Biochemist: The target is a Sel1 repeat-containing family protein from Salmonella enterica: MNHSITSHPCDNVSLAQLTELAQSGNSEAQYILGRLYNDERIDGSEEDKLSFYWLQQAAEQGHCEAQYWLGLRYKDTPTGHER

The starting antibody Fv, with heavy (HC) and light (LC) chains each numbered sequentially, is: VH: EVQLQESGPSLVKPSQTLSLTCSVTGDSISRYKWSWIRKFPGNKLEYMGYIKSRERIYYHPSLKSRISITRDTSKNQYYLQLNSVTTEDTATYYCARGYGAYWGQGTSVTVSS VL: DIVLTQSPATLSVTPGDSVSLSCRASQSVDHSLHWYQQKSHESPRLLIKYALVYESGIPSRFSGSGSGTDFTLSINSVETEDFGMYFCQQVFDNGYTFGGGTKLEIK

Predicted complex (target, then binder):
């Protein structure tokens, strides 16, 4: 369950593989997946909710970049997500 | 399938305003952020800015005083206006979804007397 | 401002060669680095997101690696359709800055 997203630096991952790593608790994968969902959708979408969820999972594990991006999300989102 | 198409003049005189339109099909423009990106002669890309909503607009700091990005959701179009152009604004202009997930075909704009 | 430096500026290779393209950031961008291909007379095409997440439909000979400041796009066994420009882009901040590009050309 402790797969590192960088354990194979020449290997790429698909979105499906990234999602599996995130579901297994890999905080870096959770952060990247949260960023991926944020980049393309507007506030209030299903993808926006998934972005918030995965960033929060990473942040709760102490992921510093995820904590930073969650802060930006609250500042940038008109409707916001209650914590 | 998302498709983007740029339209507008291919030649603009210095000091005039460059106005371009991006027409989007296959997605509602209201559901994503939409960008303008340009490629200069010599193959340098510059991210110009995006529009996410009426109140959520980003402009590259070097362009902030002369750029405007707007949209019309009823036409599923968004627009670039670049004021006070110089020959240094000669480039191929692209519309794109987000940071660059999908790109239009690009439109070549020459700024010349 | 985040500056991305791509090297080399030009790579001249024979089809079948394997190559690596470098992108270096002036400050850490964690994994927030994308790779694009632009062939002659075409629009840029997204290849790799977040240093290592590949887009659907991208040939398996393309791969990305790196984090922080040093990133690599690798092409295993270059094919004739691979020649063109390659750009990196940071999405760490809202600047979405591109690197200067690497031209991959036939020797």
């Amino acid at each position: 369950m402790n797969h590192s997203i960088t354990s194979h630096p020449c290997d790429n991952v698909s979105l499906a593989q990234l999602t599996e790593l995130a579901q297994s608790g890999n905080s870096e994968a959770q952060y990247i997946l949260g960023r991926l969902y944020n980049d393309e959708r507007i506030d209030g979408s299903e993808e926006d909710k998934l972005s918030f969820y995965w960033l929060q999972q990473a942040a709760e594990q102490g992921h510093c970049e995820a904590q930073y991006w969650l802060g930006l999300r609250y500042k940038d989102t008109p409707t916001g997500h209650e914590r | 399938e998302v498709q983007l198409q740029e339209s507008g003049p291919s030649l603009v005189k210095p000091s005039q305003t460059l106005s371009l339109t991006c027409s989007v099909t296959g997605d509602s423009i209201s559901r994503y952020k939409w960008s303008w990106i340009r490629k200069f002669p010599g193959n340098k890309l510059e991210y110009m800015g995006y529009i996410k909503s009426r109140e959520r607009i980003y402009y590259h700091p070097s362009l902030k005083s002369r750029i405007s990005i707007t949209r019309d959701t009823s036409k599923n179009q968004y627009y670039l206006q670049l004021n006070s152009v110089t020959t240094e604004d000669t480039a191929t202009y692209y519309c794109a979804r987000g940071y660059g997930a999908y790109w239009g075909q690009g439109t070549s704009v020459t700024v010349s007397s | 401002d985040i500056v991305l430096t791509q090297s080399p500026a030009t790579l001249s290779v024979t089809p079948g060669d394997s190559v690596s393209l470098s992108c270096r950031a002036s400050q850490s961008v964690d994994h927030s680095l994308h790779w694009y291909q632009q062939k002659s007379h075409e629009s840029p095409r997204l290849l790799i997101k977040y240093a290592l997440v590949y887009e659907s439909g991208i040939p398996s000979r393309f791969s990305g690696s790196g984090s922080g400041t040093d990133f690599t796009l690798s092409i295993n066994s270059v094919e004739t359709e691979d020649f063109g420009m390659y750009f990196c882009q940071q999405v760490f901040d809202n600047g979405y800055t591109f690197g200067g590009g690497t031209k991959l050309e036939i020797k």

Structural biologist: Every structure and binding outcome here is computed, and none is measured.

Biochemist: What does HC p.Gly98Tyr/LC p.Tyr54Trp do?

Structural biologist: HC Gly98 in CDR-H3 has no steady contact, while LC Tyr54 in CDR-L2 lies against target Asn12 and Val13, sharing a backbone hydrogen bond with Val13. The modelled interaction gets stronger, making this the parent sequence. LC Trp54 keeps those contacts, and HC Tyr98 reaches target Asp39 and hydrogen-bonds to its backbone. That added contact may explain the gain, though the substitutions cannot be separated.

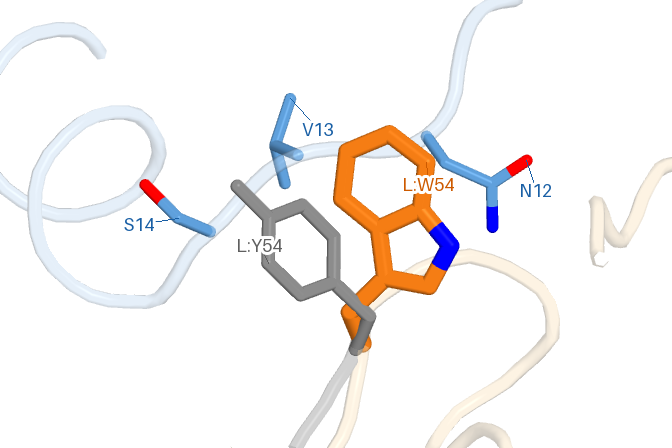
LC p.Tyr54Trp beside target Asn12, Val13 and Ser14, with the old side chain gray, the new one orange and target residues blue. The close-ups each come from a single predicted structure, whose polar contacts are dashed; the text goes by what most predictions agree on, which may be fewer bonds.

Biochemist: And LC p.Phe92Met, in CDR-L3?

Structural biologist: The phenylalanine rests on target Glu65. The predicted effect is neutral, so the parent stays. Methionine only grazes target Glu65 and Trp69, suggesting the ring contributes little.

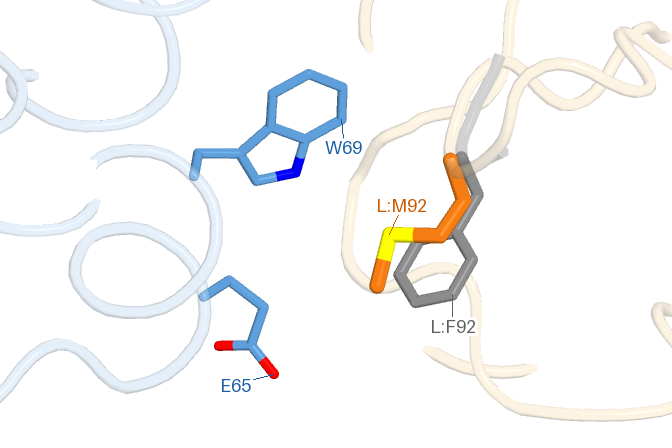
LC p.Phe92Met with target Glu65 and Trp69.

Biochemist: What about LC p.His31Ser/p.Val91Thr?

Structural biologist: LC His31 in CDR-L1 hydrogen-bonds to target Glu28 and touches Ile32; LC Val91 bonds to target Arg35 through its backbone. The pair is predicted to be harmless, but is not kept. Both hydrogen bonds survive, probably because serine can also donate one and threonine leaves the backbone available.

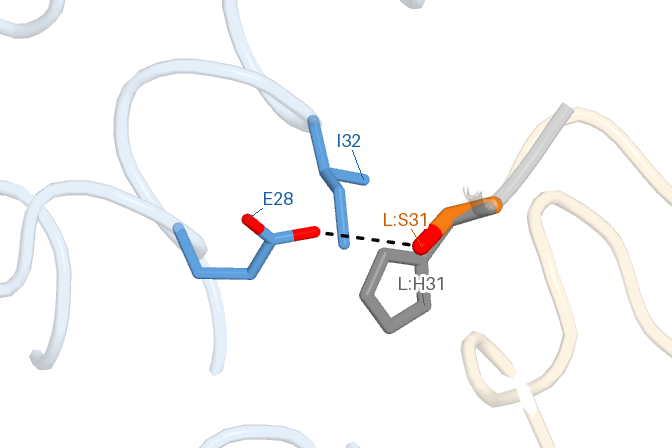
LC p.His31Ser with target Glu28 and Ile32.

Biochemist: How does LC p.Asp30Gly/p.Tyr50Trp fare?

Structural biologist: LC Asp30 hydrogen-bonds to target Tyr31 and sits near the similarly charged Glu65. LC Tyr50 covers Ile32, Arg35 and Leu36 on a target helix and hydrogen-bonds to Asp39. The modelled interaction gets much weaker. The pose shifts, glycine makes no steady contact, and tryptophan covers the helix without bonding to Asp39. Either loss could be responsible.

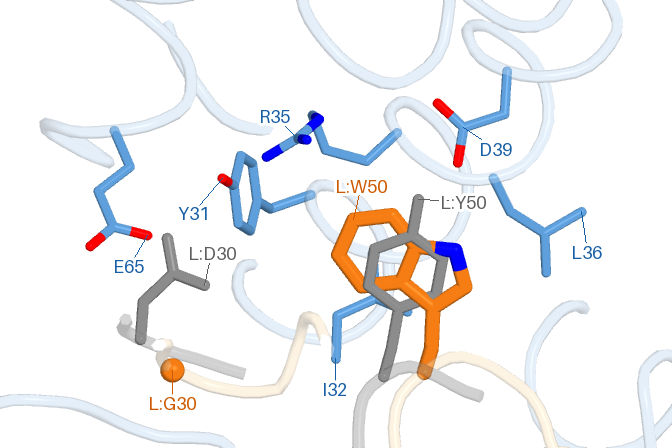
LC p.Asp30Gly/p.Tyr50Trp with target Tyr31, Ile32, Arg35, Leu36, Asp39 and Glu65.

Biochemist: What happens with HC p.Arg56Ser/LC p.Tyr50Ile?

Structural biologist: HC Arg56 in CDR-H2 forms a salt bridge with target Asp76, and LC Tyr50 has those same helix contacts. The predicted effect is strongly negative. In a shifted pose, serine makes no lasting contact, and isoleucine retains only target Ile32 and Arg35. Each chain loses a bond to an acidic residue, a plausible cause.

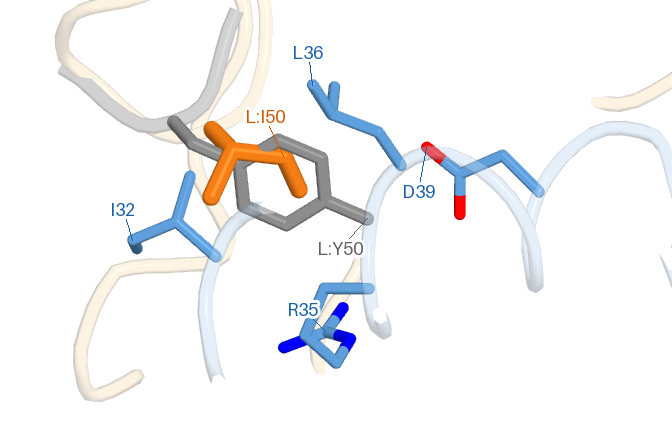
LC p.Tyr50Ile with target Ile32, Arg35, Leu36 and Asp39.

Biochemist: And LC p.Asp30Ser alone?

Structural biologist: The aspartate touches target Tyr31 and Glu65, hydrogen-bonding to the former. Replacing it is predicted to be harmful. The binder shifts and serine bonds to target Glu28 instead. Aspartate's positioning role apparently outweighs any repulsion from Glu65.

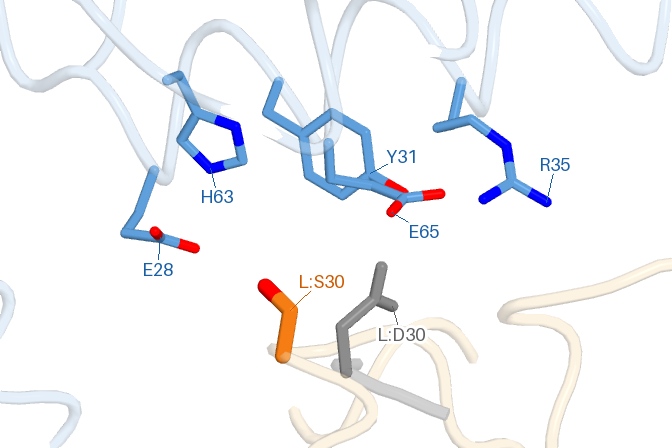
LC p.Asp30Ser with target Glu28, Tyr31, Arg35 and Glu65.

Biochemist: What does HC p.Arg56Gly/p.Arg97Gln do?

Structural biologist: These arginines form salt bridges with target Asp76 and Glu40, respectively. The modelled interaction gets weaker. Neither replacement holds a contact, suggesting that this acidic surface favors positive partners, although their separate contributions are unknown.

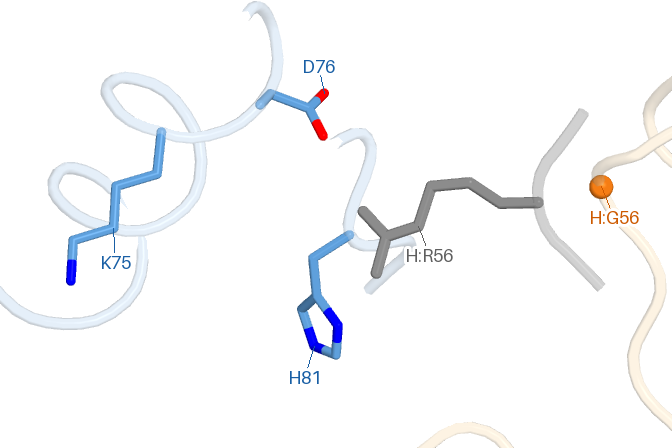
HC p.Arg56Gly with target Lys75, Asp76 and His81.

Biochemist: How about HC p.Arg97Gln/LC p.Lys49Thr?

Structural biologist: HC Arg97 pairs with target Glu40, and framework residue LC Lys49 leans on target Leu36. This variant is predicted to be very harmful. No reliable pose emerges, so new contacts cannot be described. Losing two long, positive side chains near an acidic patch may be the reason.

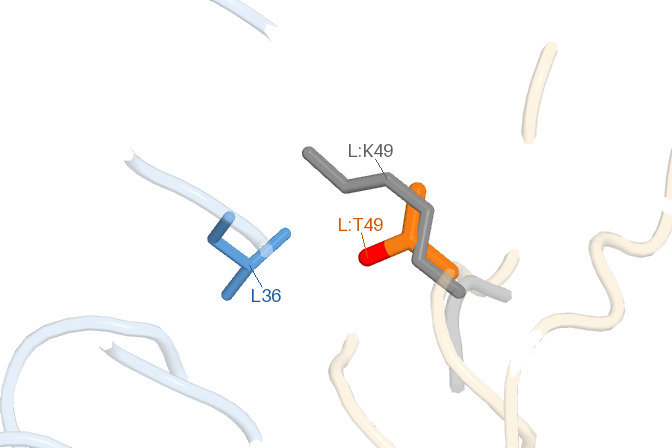
LC p.Lys49Thr with target Leu36.

Biochemist: What comes of HC p.Tyr99Ser?

Structural biologist: This CDR-H3 tyrosine lies against target Asp39 and hydrogen-bonds to it. The predicted effect is positive, and the variant becomes the parent sequence. Serine bonds to target Glu40, and the pose shifts, bringing HC Lys33 against target Asn38 and Asp39, and HC Lys52 against Ile42. The smaller side chain may let the heavy chain settle more favorably.

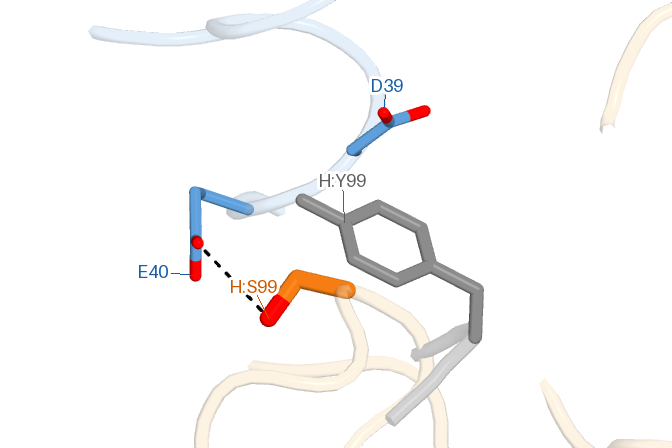
HC p.Tyr99Ser with target Asp39 and Glu40, the old binder superimposed on the new pose.

Biochemist: And LC p.His31Ser/p.Asn94Leu?

Structural biologist: LC His31 contacts target Glu28 and Ile32, while LC Asn94 in CDR-L3 hydrogen-bonds to the backbone of target His81. Here the modelled interaction gets weaker. The binder moves, serine bonds to target His8 and Glu28, and leucine merely brushes Trp69 and Glu82. Since LC Ser31 is tolerated earlier, losing asparagine's bond is the likelier cause, but that comparison involves another parent and accompanying substitution.

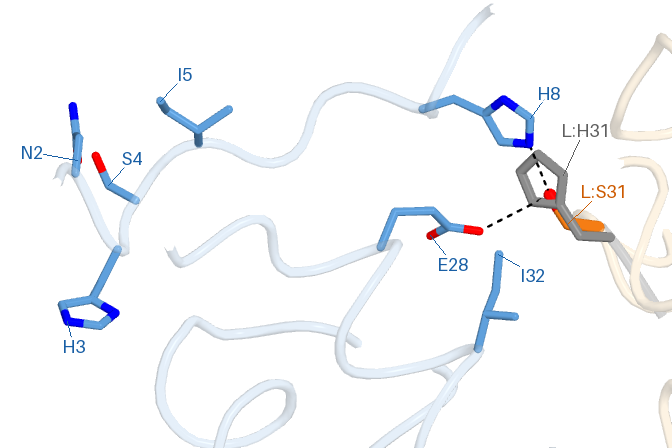
LC p.His31Ser with target His8, Glu28 and Ile32.

Biochemist: What about HC p.Ser30Thr, in CDR-H1?

Structural biologist: The serine only skims target Ile42. The modelled interaction is essentially unchanged, and the parent stands. Threonine skims it too, so its extra methyl group seems to find nothing to fill.

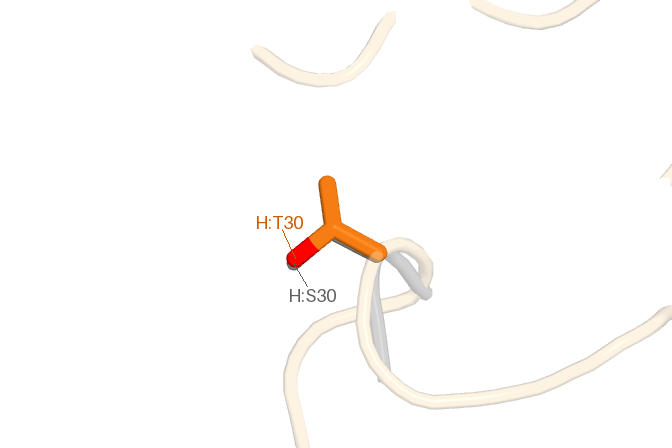
HC p.Ser30Thr, with no target residue near enough to draw.

Biochemist: How does HC p.Lys33Asn/LC p.Phe92Asn do?

Structural biologist: HC Lys33 in CDR-H1 touches target Asp39 and bonds to the backbone of Asn38; LC Phe92 rests on target Glu65 and Arg83. The pair is predicted to be helpful and joins the parent sequence. HC Asn33 bonds to the backbone of target Arg41, while LC Asn92 hardly reaches the target. As the pose shifts, HC Ser53 meets target Ile42, and HC Arg54 replaces HC Lys52 in a salt bridge with target Asp43. This rearrangement may explain the gain, but neither substitution can take sole credit.

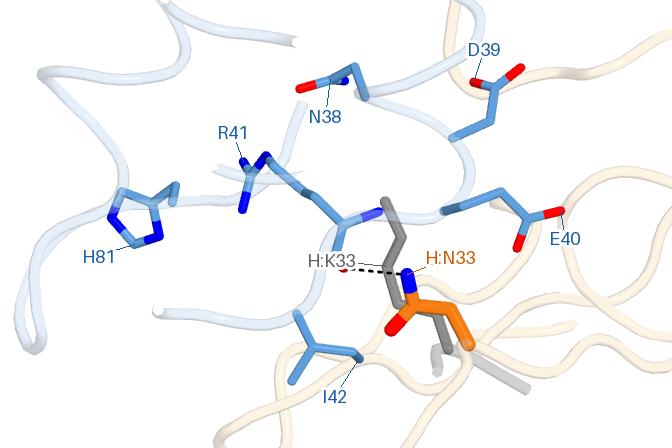
HC p.Lys33Asn with target Asn38, Asp39, Glu40, Arg41 and Ile42.

Biochemist: And LC p.Asp93Asn?

Structural biologist: This CDR-L3 aspartate has no stable target contact. Removing its charge is predicted to be harmless, with no gain to carry forward. Asparagine has no stable contact either, which probably explains the indifference.

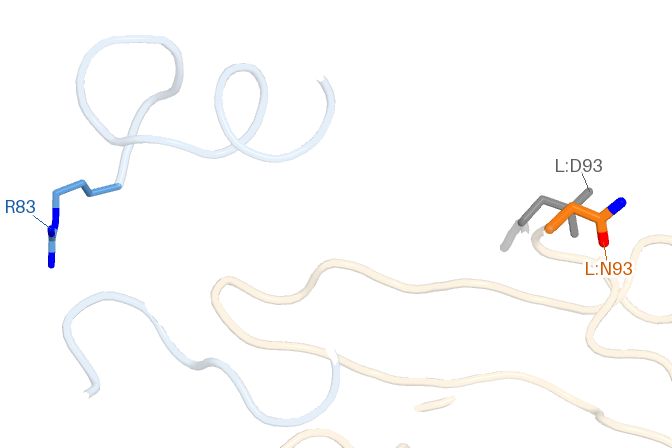
LC p.Asp93Asn near target Arg83.

Biochemist: What if they are combined as HC p.Ser30Thr/LC p.Asp93Asn?

Structural biologist: HC Ser30 grazes target Ile42, and LC Asp93 holds nothing. The predicted effect is neutral, leaving the parent in place. Threonine still only grazes and asparagine stays unengaged, so both positions appear peripheral.

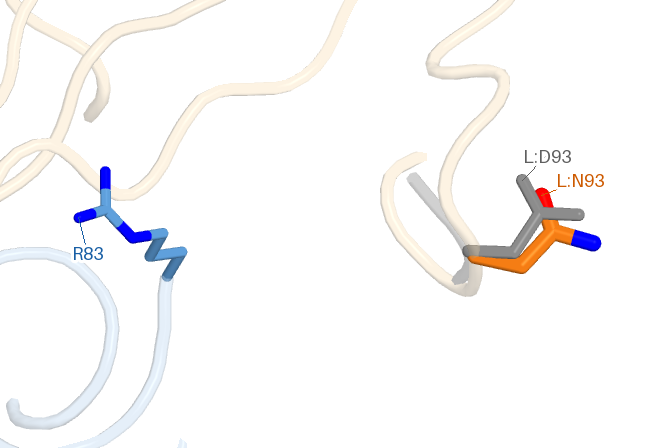
LC p.Asp93Asn, from the paired variant, near target Arg83.

Biochemist: What does LC p.Tyr50Ile do by itself?

Structural biologist: The tyrosine spans target Ile32, Arg35 and Leu36 and hydrogen-bonds to Asp39. The modelled interaction becomes far weaker. Isoleucine keeps Ile32 and Leu36 but loses Arg35 and the hydrogen bond. With the substitution isolated, tyrosine clearly matters in the predictions, probably through both ring and hydroxyl. The earlier tryptophan variant also lacks the Asp39 bond, though it carries another substitution.

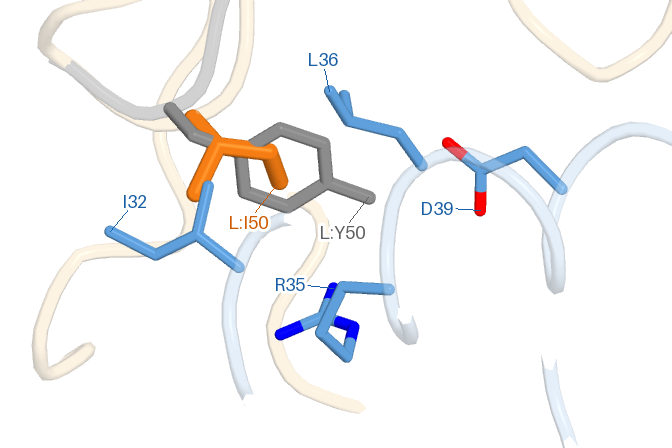
LC p.Tyr50Ile, alone, with target Ile32, Arg35, Leu36 and Asp39.

Biochemist: Which design is best overall?

Structural biologist: The one carrying HC p.Lys33Asn/p.Gly98Tyr/p.Tyr99Ser and LC p.Tyr54Trp/p.Phe92Asn. Its modelled interaction is much stronger than the starting design's, and its interface is confidently predicted.

Its sequence is: VH: EVQLQESGPSLVKPSQTLSLTCSVTGDSISRYNWSWIRKFPGNKLEYMGYIKSRERIYYHPSLKSRISITRDTSKNQYYLQLNSVTTEDTATYYCARYSGAYWGQGTSVTVSS VL: DIVLTQSPATLSVTPGDSVSLSCRASQSVDHSLHWYQQKSHESPRLLIKYALVWESGIPSRFSGSGSGTDFTLSINSVETEDFGMYFCQQVNDNGYTFGGGTKLEIK

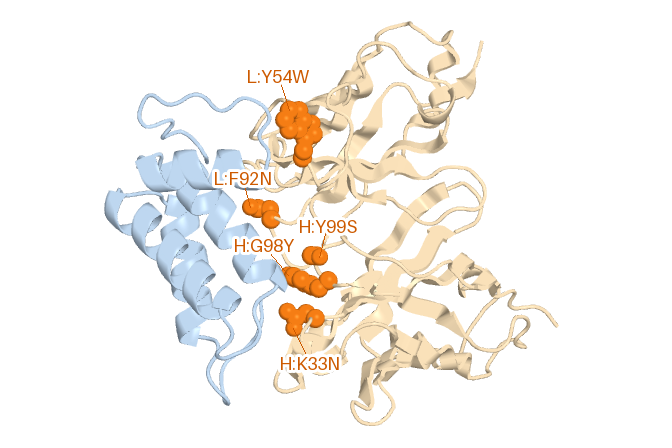
The whole final complex, with the target pale blue, the binder pale orange and side chains differing from the start as orange spheres.

Biochemist: So what does this target want from a binder?

Structural biologist: The predictions favor tyrosine at LC position 50, covering the target's Ile32, Arg35 and Leu36 while bonding to Asp39. Around it, they favor LC Asp30 near target Glu65 and a hydrogen-bond donor at LC position 31 for target Glu28. LC Leu52 and Trp54 hold the target's Val13 through backbone bonds.

On the heavy chain, they favor positive side chains facing acids: HC Arg97 for target Glu40, and HC Arg54 and Arg56 for target Asp43. Small, polar HC Ser99 suits target Glu40. HC Tyr98 against target Asp39 and HC Asn33 against the target Arg41 backbone also fit, though each is supported only as part of a pair.

HC position 30 and LC positions 92 and 93 tolerate the substitutions tried. The predictions argue against replacing LC Tyr50 or Asp30 and, on evidence from paired substitutions, against removing HC Arg56, HC Arg97, LC Lys49 or LC Asn94.